# Mutations in a 67-residue minibinder against a LUD domain-containing protein

## The target and its site

The target is a LUD domain-containing protein from Bacillota; the domain takes its name from lactate utilization proteins. The sequence used here may be one domain of a longer protein. Every structure and every binding outcome in this section is computed, and none has been measured.

Target sequence: MAEREELISAFSAQAQALGAEVYRASSPEEARALVKRLIEATGVRRVALASSPLLAPLNLALVIEAAGAELVKGSLREQAEQAEMGITAFELAVAETGTLVQDATELDTRLFSMLPPIHLALIPVKGLVANLEEALNYWLAKGEIPGYMAFISGPSRTADIERVLTIGVHGPGRLLIVLLGEEEAELND

Starting binder sequence: MKKLEIAKRIAKAAEKFEEKVEFSEEGKKNLERFKKRVQEYDDKGISEDEIQGLRDLGELDINIKEN

Predicted structure:
Amino acid sequence: MAEREELISAFSAQAQALGAEVYRASSPEEARALVKRLIEATGVRRVALASSPLLAPLNLALVIEAAGAELVKGSLREQAEQAEMGITAFELAVAETGTLVQDATELDTRLFSMLPPIHLALIPVKGLVANLEEALNYWLAKGEIPGYMAFISGPSRTADIERVLTIGVHGPGRLLIVLLGEEEAELND
Amino acid sequence: MKKLEIAKRIAKAAEKFEEKVEFSEEGKKNLERFKKRVQEYDDKGISEDEIQGLRDLGELDINIKEN
């Protein structure tokens, strides 16, 4: 059976092969410090933050301010249009494909993952699964299937493509993934 | 694994999911557009670098009826 560390390694390798940047934080304090560092390193001034029970304990609004950036305000459309980085949470990550799977029922989650040029995605390591079937079976077994689910595999990198045959909306050009540690990592320390 | 192969696997998984859960009309359209783009890029033999930046192959939205 797949161990948690094997899933983390496999997901990270595959997501990186798709062009995402992958980071790991084993505690809330490490996660806050890491998010602050990522905001500083990207140089973004305006950040959109989606509401999420997974993110609420991190108090990322304070982290954004501490990094010298502004949490955007206004209507959700105004926030998504102004933000240089969108921060959202994910429930599941698929190791085999490097795919993030998100309950995107709330509009802020959809807009902030799609429109800003940089997407910062946070996902707890307990949400890693081996394959797409397991991810979908998680929702079926839970009995609470989201009305809207997004599958996101890697960033959008259209700047280097001259022969693209599809005229479409481009997603974020950078995808930063933060894997959040859990109780098992803390117990081993 | 390359993005085109991942997209094919996502499309297949979504089809199997649709057998168990009713998609909204928007969800059905999203899946059909996604499958069509996967097929078009597969047929044209477009390089992986050219595919990498296409949002339609890196992202699929599933909408469910009755939520």

The target site combines a strand, Y148 to I152, with the loops on either side of it, I145 to G147 and S153 to T158. Helical residues flank this strand: L132, L136 and L140 offer a greasy surface, while Q14, L18 and E96 form a more mixed edge.

The starting binder meets the site with two main elements. Its strand, residues 59 to 63, pairs with the target strand through backbone hydrogen bonds from L60 to F151 and from I62 to M149. Its first helix lays I10, A13 and F17 against the target's leucines, and binder R9 forms a salt bridge with target E96. Each trial below is compared with the template, the best design so far.

## R9→K and L60→F

R9→K and L60→F are mutations in helix 1 and the binder strand. Together they are predicted to make the binder bind the target better, and both are carried forward. K9 keeps the salt bridge with target E96 and also packs against it. F60 keeps the backbone pairing with F151 and adds side-chain packing on that residue, which L60 lacks. The larger aromatic surface of F60 probably helps, though the trial does not separate the two mutations.

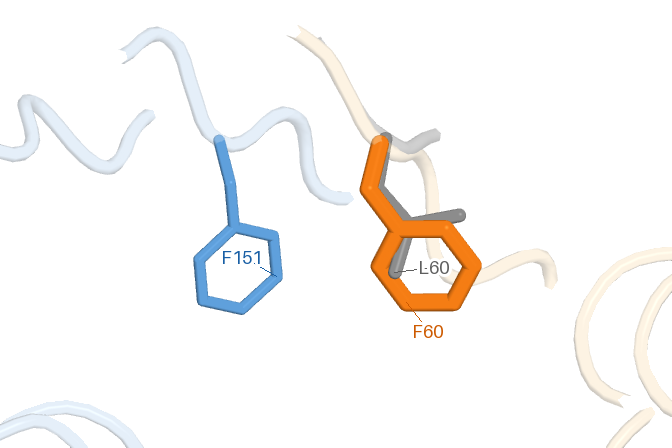
Close-up of L60→F, with the old side chain in gray, the new one in orange and target residue F151 in blue. In every panel, a dashed line is a polar contact in that particular model; the description keeps to bonds found in a majority of the models.

## K3→E and F17→K

K3→E and F17→K, both in helix 1, are together predicted to be a large loss for binding, so the template is unchanged. In the template, the K3 side chain hydrogen-bonds to the backbone of target P155, and F17 packs on L136, L140 and M149. The variant has no reliable modelled pose, so its new contacts cannot be read. A likely reason is that F17→K puts a charge where the target offers mostly hydrophobic side chains, but K3→E may contribute too.

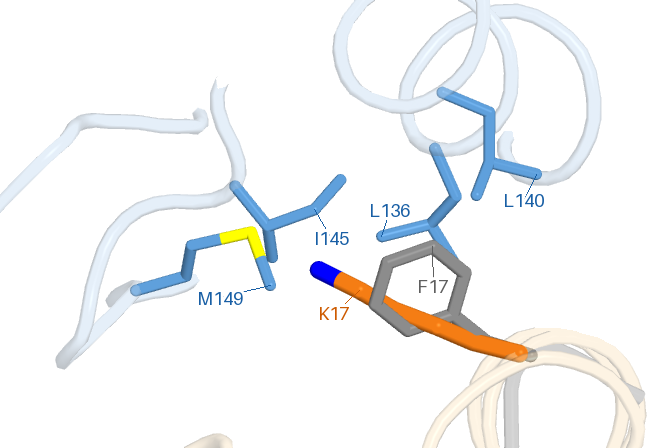
Close-up of F17→K, laid onto the earlier design's pose, with target residues L136, L140, I145 and M149.

## K3→I, G58→Q and D61→E

The binder bearing K3→I, G58→Q and D61→E is predicted to outperform the template, and all three mutations are carried forward. I3 gives up the lysine's hydrogen bond to P155 and touches L18 and S153 only lightly. E61 still packs on Y148 but loses the hydrogen bond D61 made to it. At the loop position, Q58 keeps the backbone pairing with S153, while its side chain adds packing and hydrogen bonds to S156. Those added polar contacts, impossible for glycine, plausibly outweigh the losses.

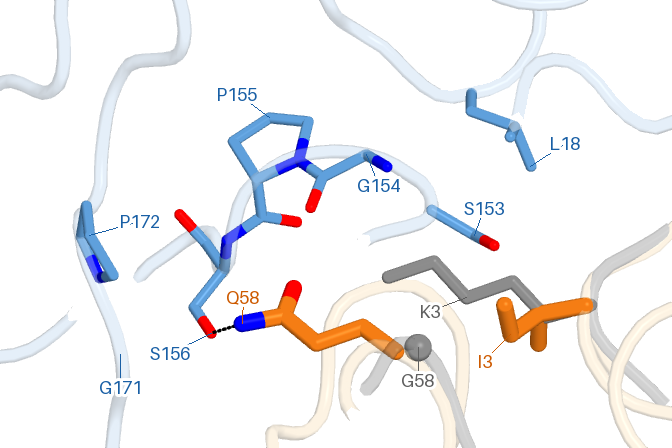
Close-up of G58→Q and K3→I, with target residues L18, S153, G154, P155, S156, G171 and P172.

## I62→L, I64→V and N67→H

Once I62→L, I64→V and N67→H are made, the interaction with the target is predicted to be about as strong as in the template, which is retained. L62 keeps its backbone pairing with M149 and its packing on M149 and F151, but no longer reaches L136. V64 keeps every contact of I64 with I145 and G147. N67 has only a marginal contact with Y148, and H67 has none that lasts. The swaps stay hydrophobic where the target is hydrophobic, which probably explains the small effect.

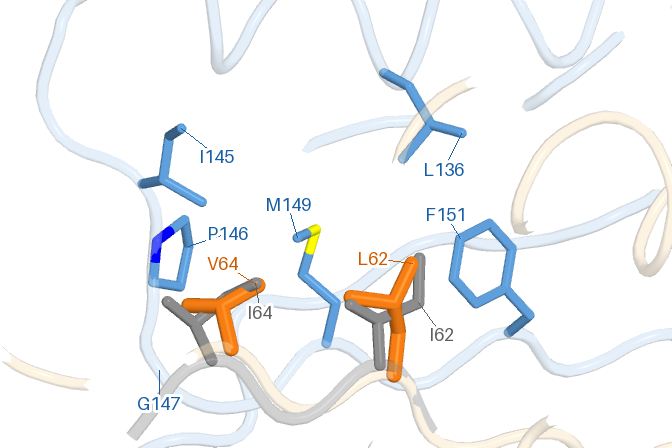
Close-up of I62→L and I64→V, with target residues L136, I145, P146, G147, M149 and F151.

## K20→I, L54→M and E66→F

K20→I, L54→M and E66→F together are predicted to make the binder bind the target worse, and none is kept. Two of the new side chains do find partners: I20 packs on L140 and F66 on G147. Against that, M54 loses the packing of L54 on I161, the Q52 side chain loses its hydrogen bond to the L18 backbone, and I62 loses L136. The new hydrophobic contacts apparently do not repay these losses, and no single mutation can be blamed.

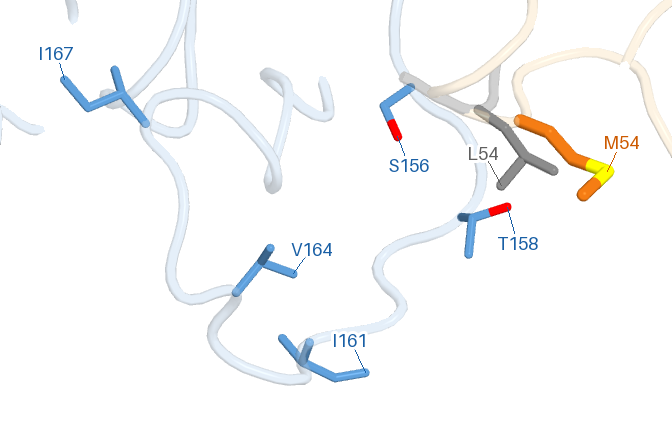
Close-up of L54→M, with target residues S156, T158, I161, V164 and I167.

## I3→R

I3→R, tested alone, is predicted to be binding-neutral, so I3 stays in the template. The arginine side chain hydrogen-bonds to the backbones of L18 and S153 and packs on L18, where isoleucine makes only light contact. Meanwhile, Q52 loses its own hydrogen bond to the L18 backbone. The new polar contacts may simply be offset by that loss.

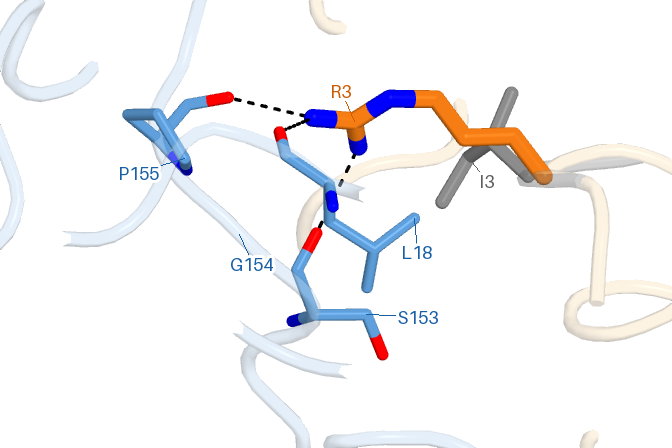
Close-up of I3→R, with target residues L18, S153, G154 and P155.

## E61→M

The binder bearing E61→M alone is predicted to outperform the template, and M61 is carried forward. E61 packs only on Y148. M61 packs on A104, R110, Y148, M149 and A150, and N63 gains a side-chain hydrogen bond to the backbone of G147. The likely reason is that a long, uncharged side chain suits this largely nonpolar patch better than a carboxylate does. As the only mutation made, it can be given the credit.

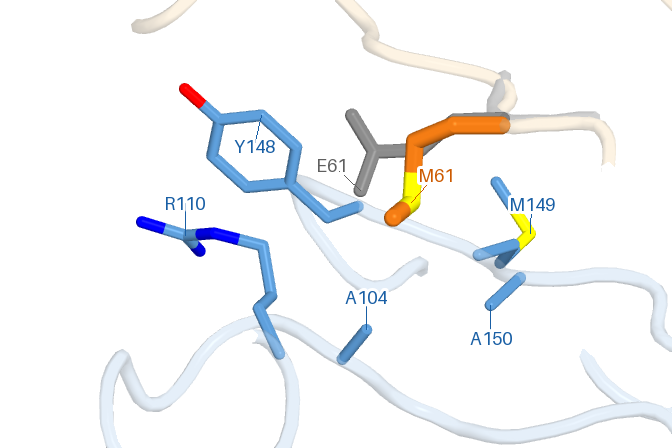
Close-up of E61→M, with target residues A104, R110, Y148, M149 and A150.

## M1→R, A13→P and K20→T

Once M1→R, A13→P and K20→T are made, the interaction with the target is predicted to be severely undermined, and the template stands. In the template, M1 hydrogen-bonds to Q14 through its backbone and packs on E96, while A13 and K20 make only light contacts with the target's helices. The variant gives no trustworthy pose to compare. Proline tends to disrupt a helix, so A13→P is a plausible culprit, but the trial does not isolate it.

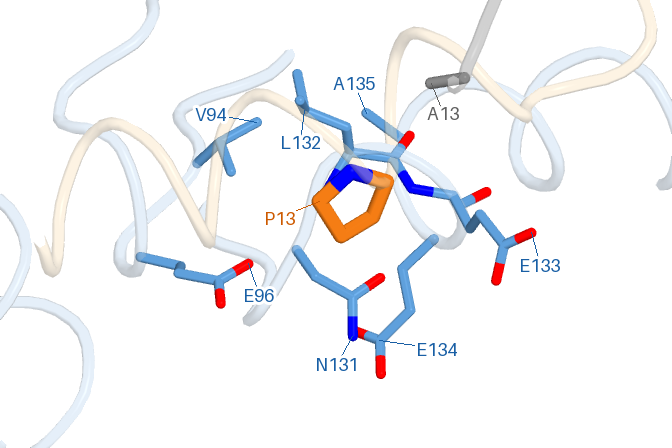
Close-up of A13→P, laid onto the earlier design's pose, with target residues V94, E96, N131, L132, E133, E134 and A135.

## R55→P

R55→P is predicted to make the binder bind the target no differently, and R55 is retained. R55 packs on T158, V169 and H170; P55 has no lasting contact. Nearby, binder D56 exchanges a salt bridge with R163 for a hydrogen bond to S156. The unchanged outcome suggests that the arginine's packing here contributes little.

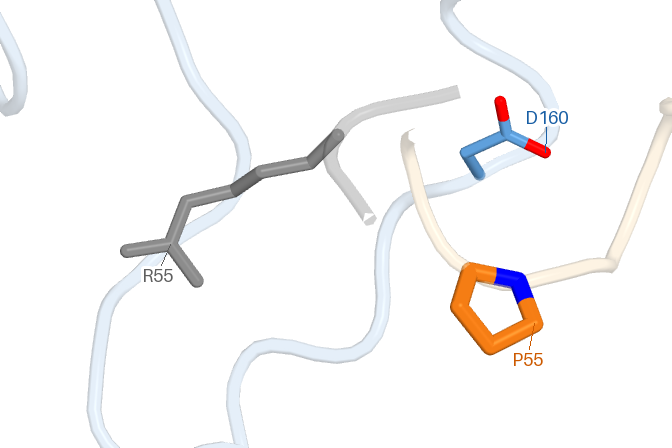
Close-up of R55→P, with the old binder laid onto the new pose and target residue D160.

## D49→E, Q52→E and D56→N

D49→E, Q52→E and D56→N together are predicted to be a loss for binding, and none is carried forward. Position 49 touches nothing before or after. E52 trades the glutamine's hydrogen bond to the L18 backbone for a salt bridge with R157, and N56 loses the salt bridge of D56 with R163. That same bridge is also lost in the neutral R55→P variant, so the change at Q52 is the more likely cause, though this remains unproven.

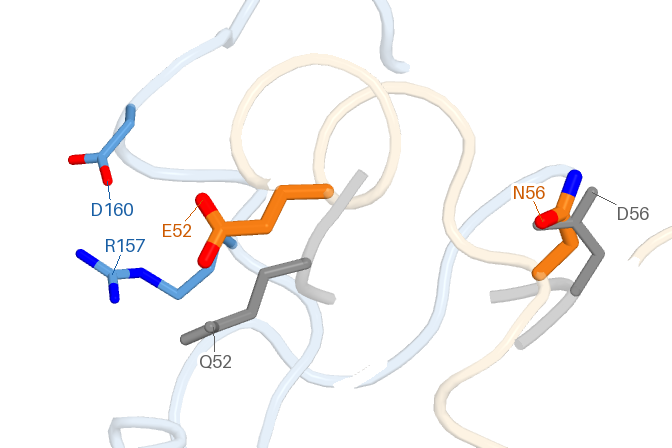
Close-up of Q52→E and D56→N, with the old binder laid onto the new pose and target residues R157 and D160.

## Q52→W, R55→I and I64→F

The binder bearing Q52→W, R55→I and I64→F is predicted to fall far short of the template, which is kept. W52 packs on L18 and R157 but cannot replace the side-chain hydrogen bond to the L18 backbone. I55 barely reaches D160. F64 keeps its backbone pairing with G147 and gains M149, but M61 loses its packing on A104 and M149. Bulky aromatics may be crowding neighbouring contacts, although the mutations cannot be separated.

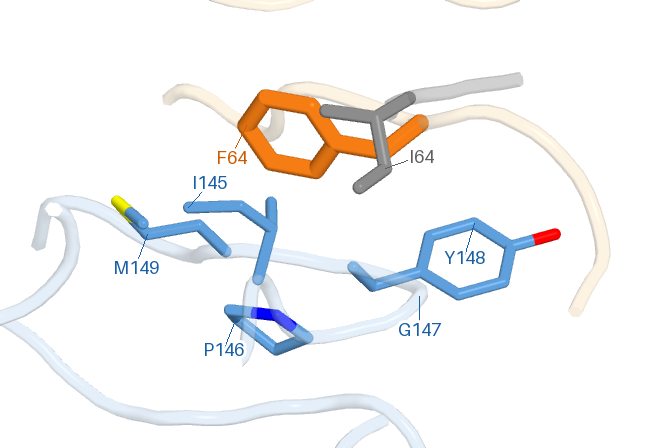
Close-up of I64→F, with target residues I145, P146, G147, Y148 and M149.

## Y41→H, E59→D and N63→Q

Once Y41→H, E59→D and N63→Q are made, the interaction with the target is predicted to be weakened, so the template remains. Position 41 makes no lasting contact in either design. D59, with its shorter side chain, keeps light contact with F151 and I152 but loses S113, M114 and P172. Q63 still packs on Y148 but loses the hydrogen bond from N63 to the G147 backbone. Changed side-chain length at both strand positions is a plausible reason.

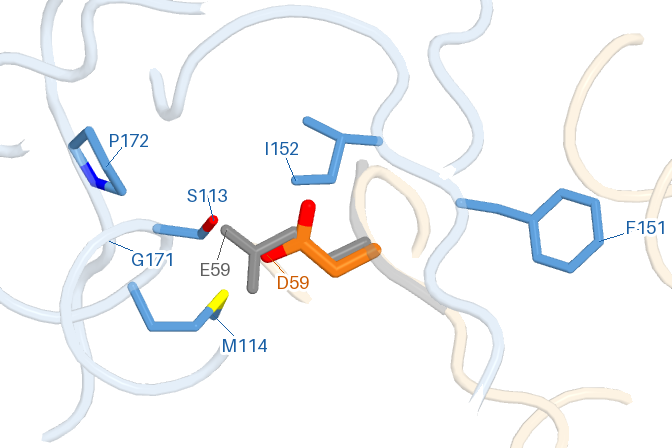
Close-up of E59→D, with target residues S113, M114, F151, I152, G171 and P172.

## I6→V, G53→A and L54→A

I6→V, G53→A and L54→A together are predicted to make the binder bind the target better, and all three are carried forward. Yet several direct contacts disappear: V6 keeps T97 but loses L18, A53 loses the backbone hydrogen bonds to S156 and R157, and A54 no longer packs on T158. In return, I3 packs on L18 and R55 packs on P155 and R157. The contacts do not clearly account for the improvement. Alanine favors helix more than glycine does, so a steadier helix 3 is one possibility.

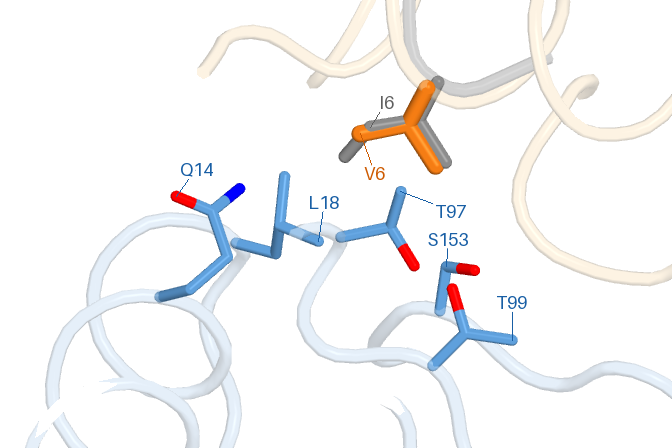
Close-up of I6→V, with target residues Q14, L18, T97, T99 and S153.

## E59→R

E59→R, tested alone, is predicted to be binding-neutral, and E59 stays. E59 packs on S156. R59 instead hydrogen-bonds to S113 and packs on M114 and I152, while D56 forms a salt bridge with R157. The site seems to accept either charge here, perhaps because a long side chain can find different partners.

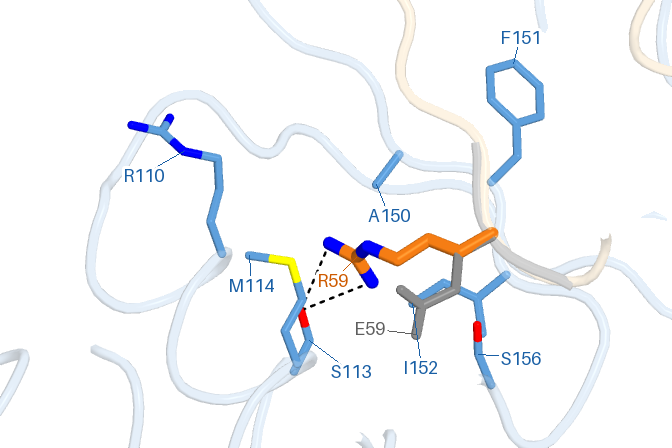
Close-up of E59→R, with target residues R110, S113, M114, A150, F151, I152 and S156.

## I3→K, A13→N and Q58→D

The binder bearing I3→K, A13→N and Q58→D is predicted to perform far worse than the template, and none of the three is kept. K3 still packs on L18 and N13 still packs on L132. D58 keeps the backbone pairing with S153 but loses the glutamine's packing on S153, G154 and P155. I10 also loses F151, and Q52 loses its packing on L18. The shorter, charged D58 is a reasonable suspect, but polar N13 facing a leucine may matter as well.

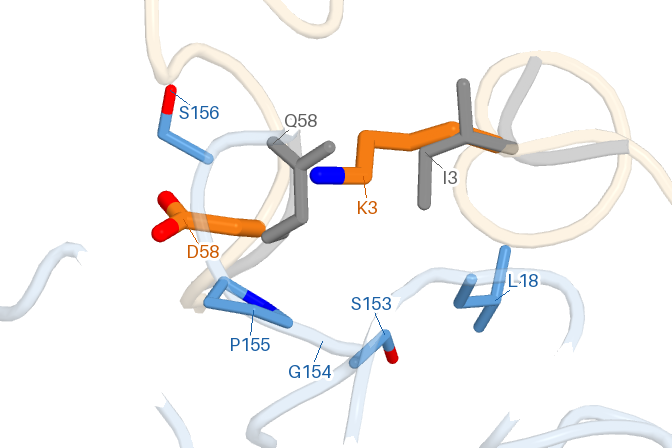
Close-up of Q58→D and I3→K, with target residues L18, S153, G154, P155 and S156.

## M1→K and F17→A

Once M1→K and F17→A are made, the interaction with the target is predicted to be severely undermined, and the template is unchanged. F17 packs on L136, L140, I145 and M149; M1 packs on E96 and holds Q14 through its backbone. No dependable pose emerges for the variant. Alanine is too small to fill the space of a phenylalanine, which probably matters, though M1→K is not excluded.

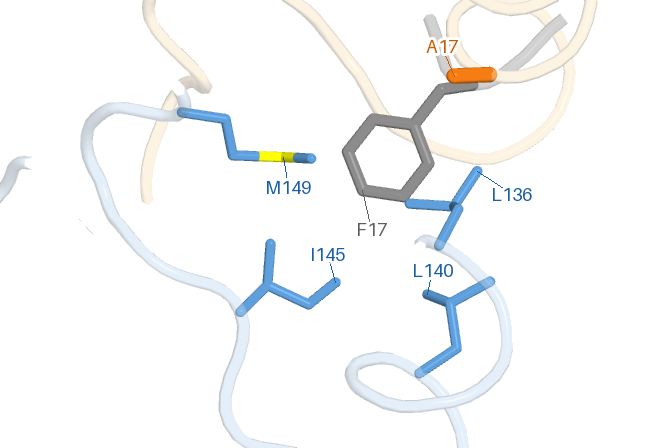
Close-up of F17→A, with target residues L136, L140, I145 and M149.

## A13→W, F60→V and N63→F

A13→W, F60→V and N63→F together are predicted to make the binder bind the target worse, and none is adopted. W13 gains much: its side chain hydrogen-bonds to the L132 backbone and packs on L132, L136, M149 and F151. V60, however, keeps only the backbone pairing with F151, F63 loses the hydrogen bond to the G147 backbone, and K9 loses E96 altogether. The bulk of W13 may shift the helix enough to cost these contacts, but the mutations are not separated.

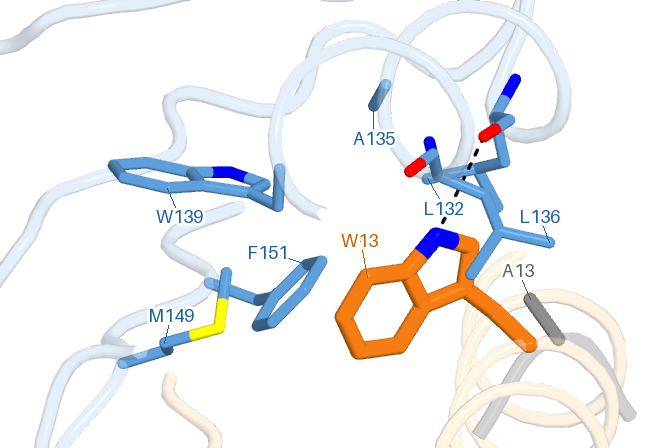
Close-up of A13→W, with target residues L132, A135, L136, W139, M149 and F151.

## The final design

The best design overall is the template reached with I6→V, G53→A and L54→A. Relative to the starting binder it carries K3→I, I6→V, R9→K, G53→A, L54→A, G58→Q, L60→F and D61→M, and it is predicted to bind far better, through a confidently modelled interface.

Final binder sequence: MKILEVAKKIAKAAEKFEEKVEFSEEGKKNLERFKKRVQEYDDKGISEDEIQAARDLQEFMINIKEN

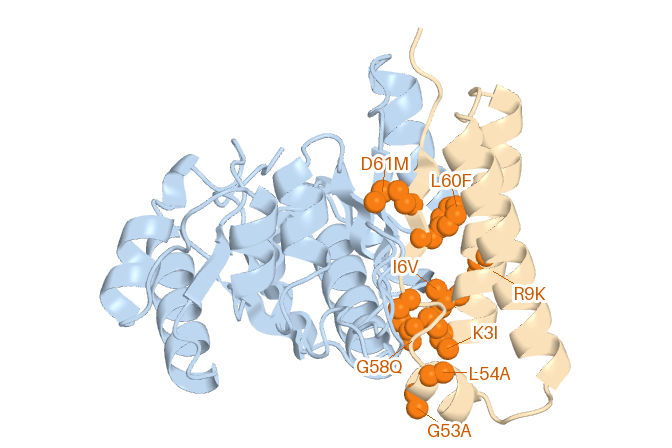
The whole final complex, with the target in pale blue, the binder in pale orange and the side chains that differ from the start as orange spheres.

## What this target wants from a binder

The predictions favor a binder strand that pairs with target residues M149 and F151 and carries hydrophobic side chains. Position 61 gives the clearest lesson, because E61→M was tested alone: a long, uncharged side chain suits the patch around A104, Y148 and M149. Phenylalanine at 60 is favored, with less certainty, for its packing on F151. Positions 62 and 64 accept exchanges among aliphatic residues, whereas phenylalanine at 64 appears only in a losing combination.

On helix 1, position 17 appears to need a large hydrophobic side chain against L136, L140, I145 and M149; lysine and alanine both accompany large losses, each alongside another mutation. Position 13 is best left as alanine, since proline, asparagine and tryptophan all occur in losing combinations. A positive charge at position 9 suits target E96, and either lysine or arginine can supply it. Position 3 is more forgiving, with isoleucine and arginine predicted to be equivalent.

Around the loops, glutamine at 58 and asparagine at 63 are favored for their polar contacts, and glutamine at 52 seems worth keeping, although evidence for all three comes from combined mutations. Positions 55 and 59 have more freedom: R55→P and E59→R each leave predicted binding unchanged. The main things to avoid are charge or lost bulk at position 17, proline within helix 1, and new side chains that gain contacts of their own while displacing those already in place.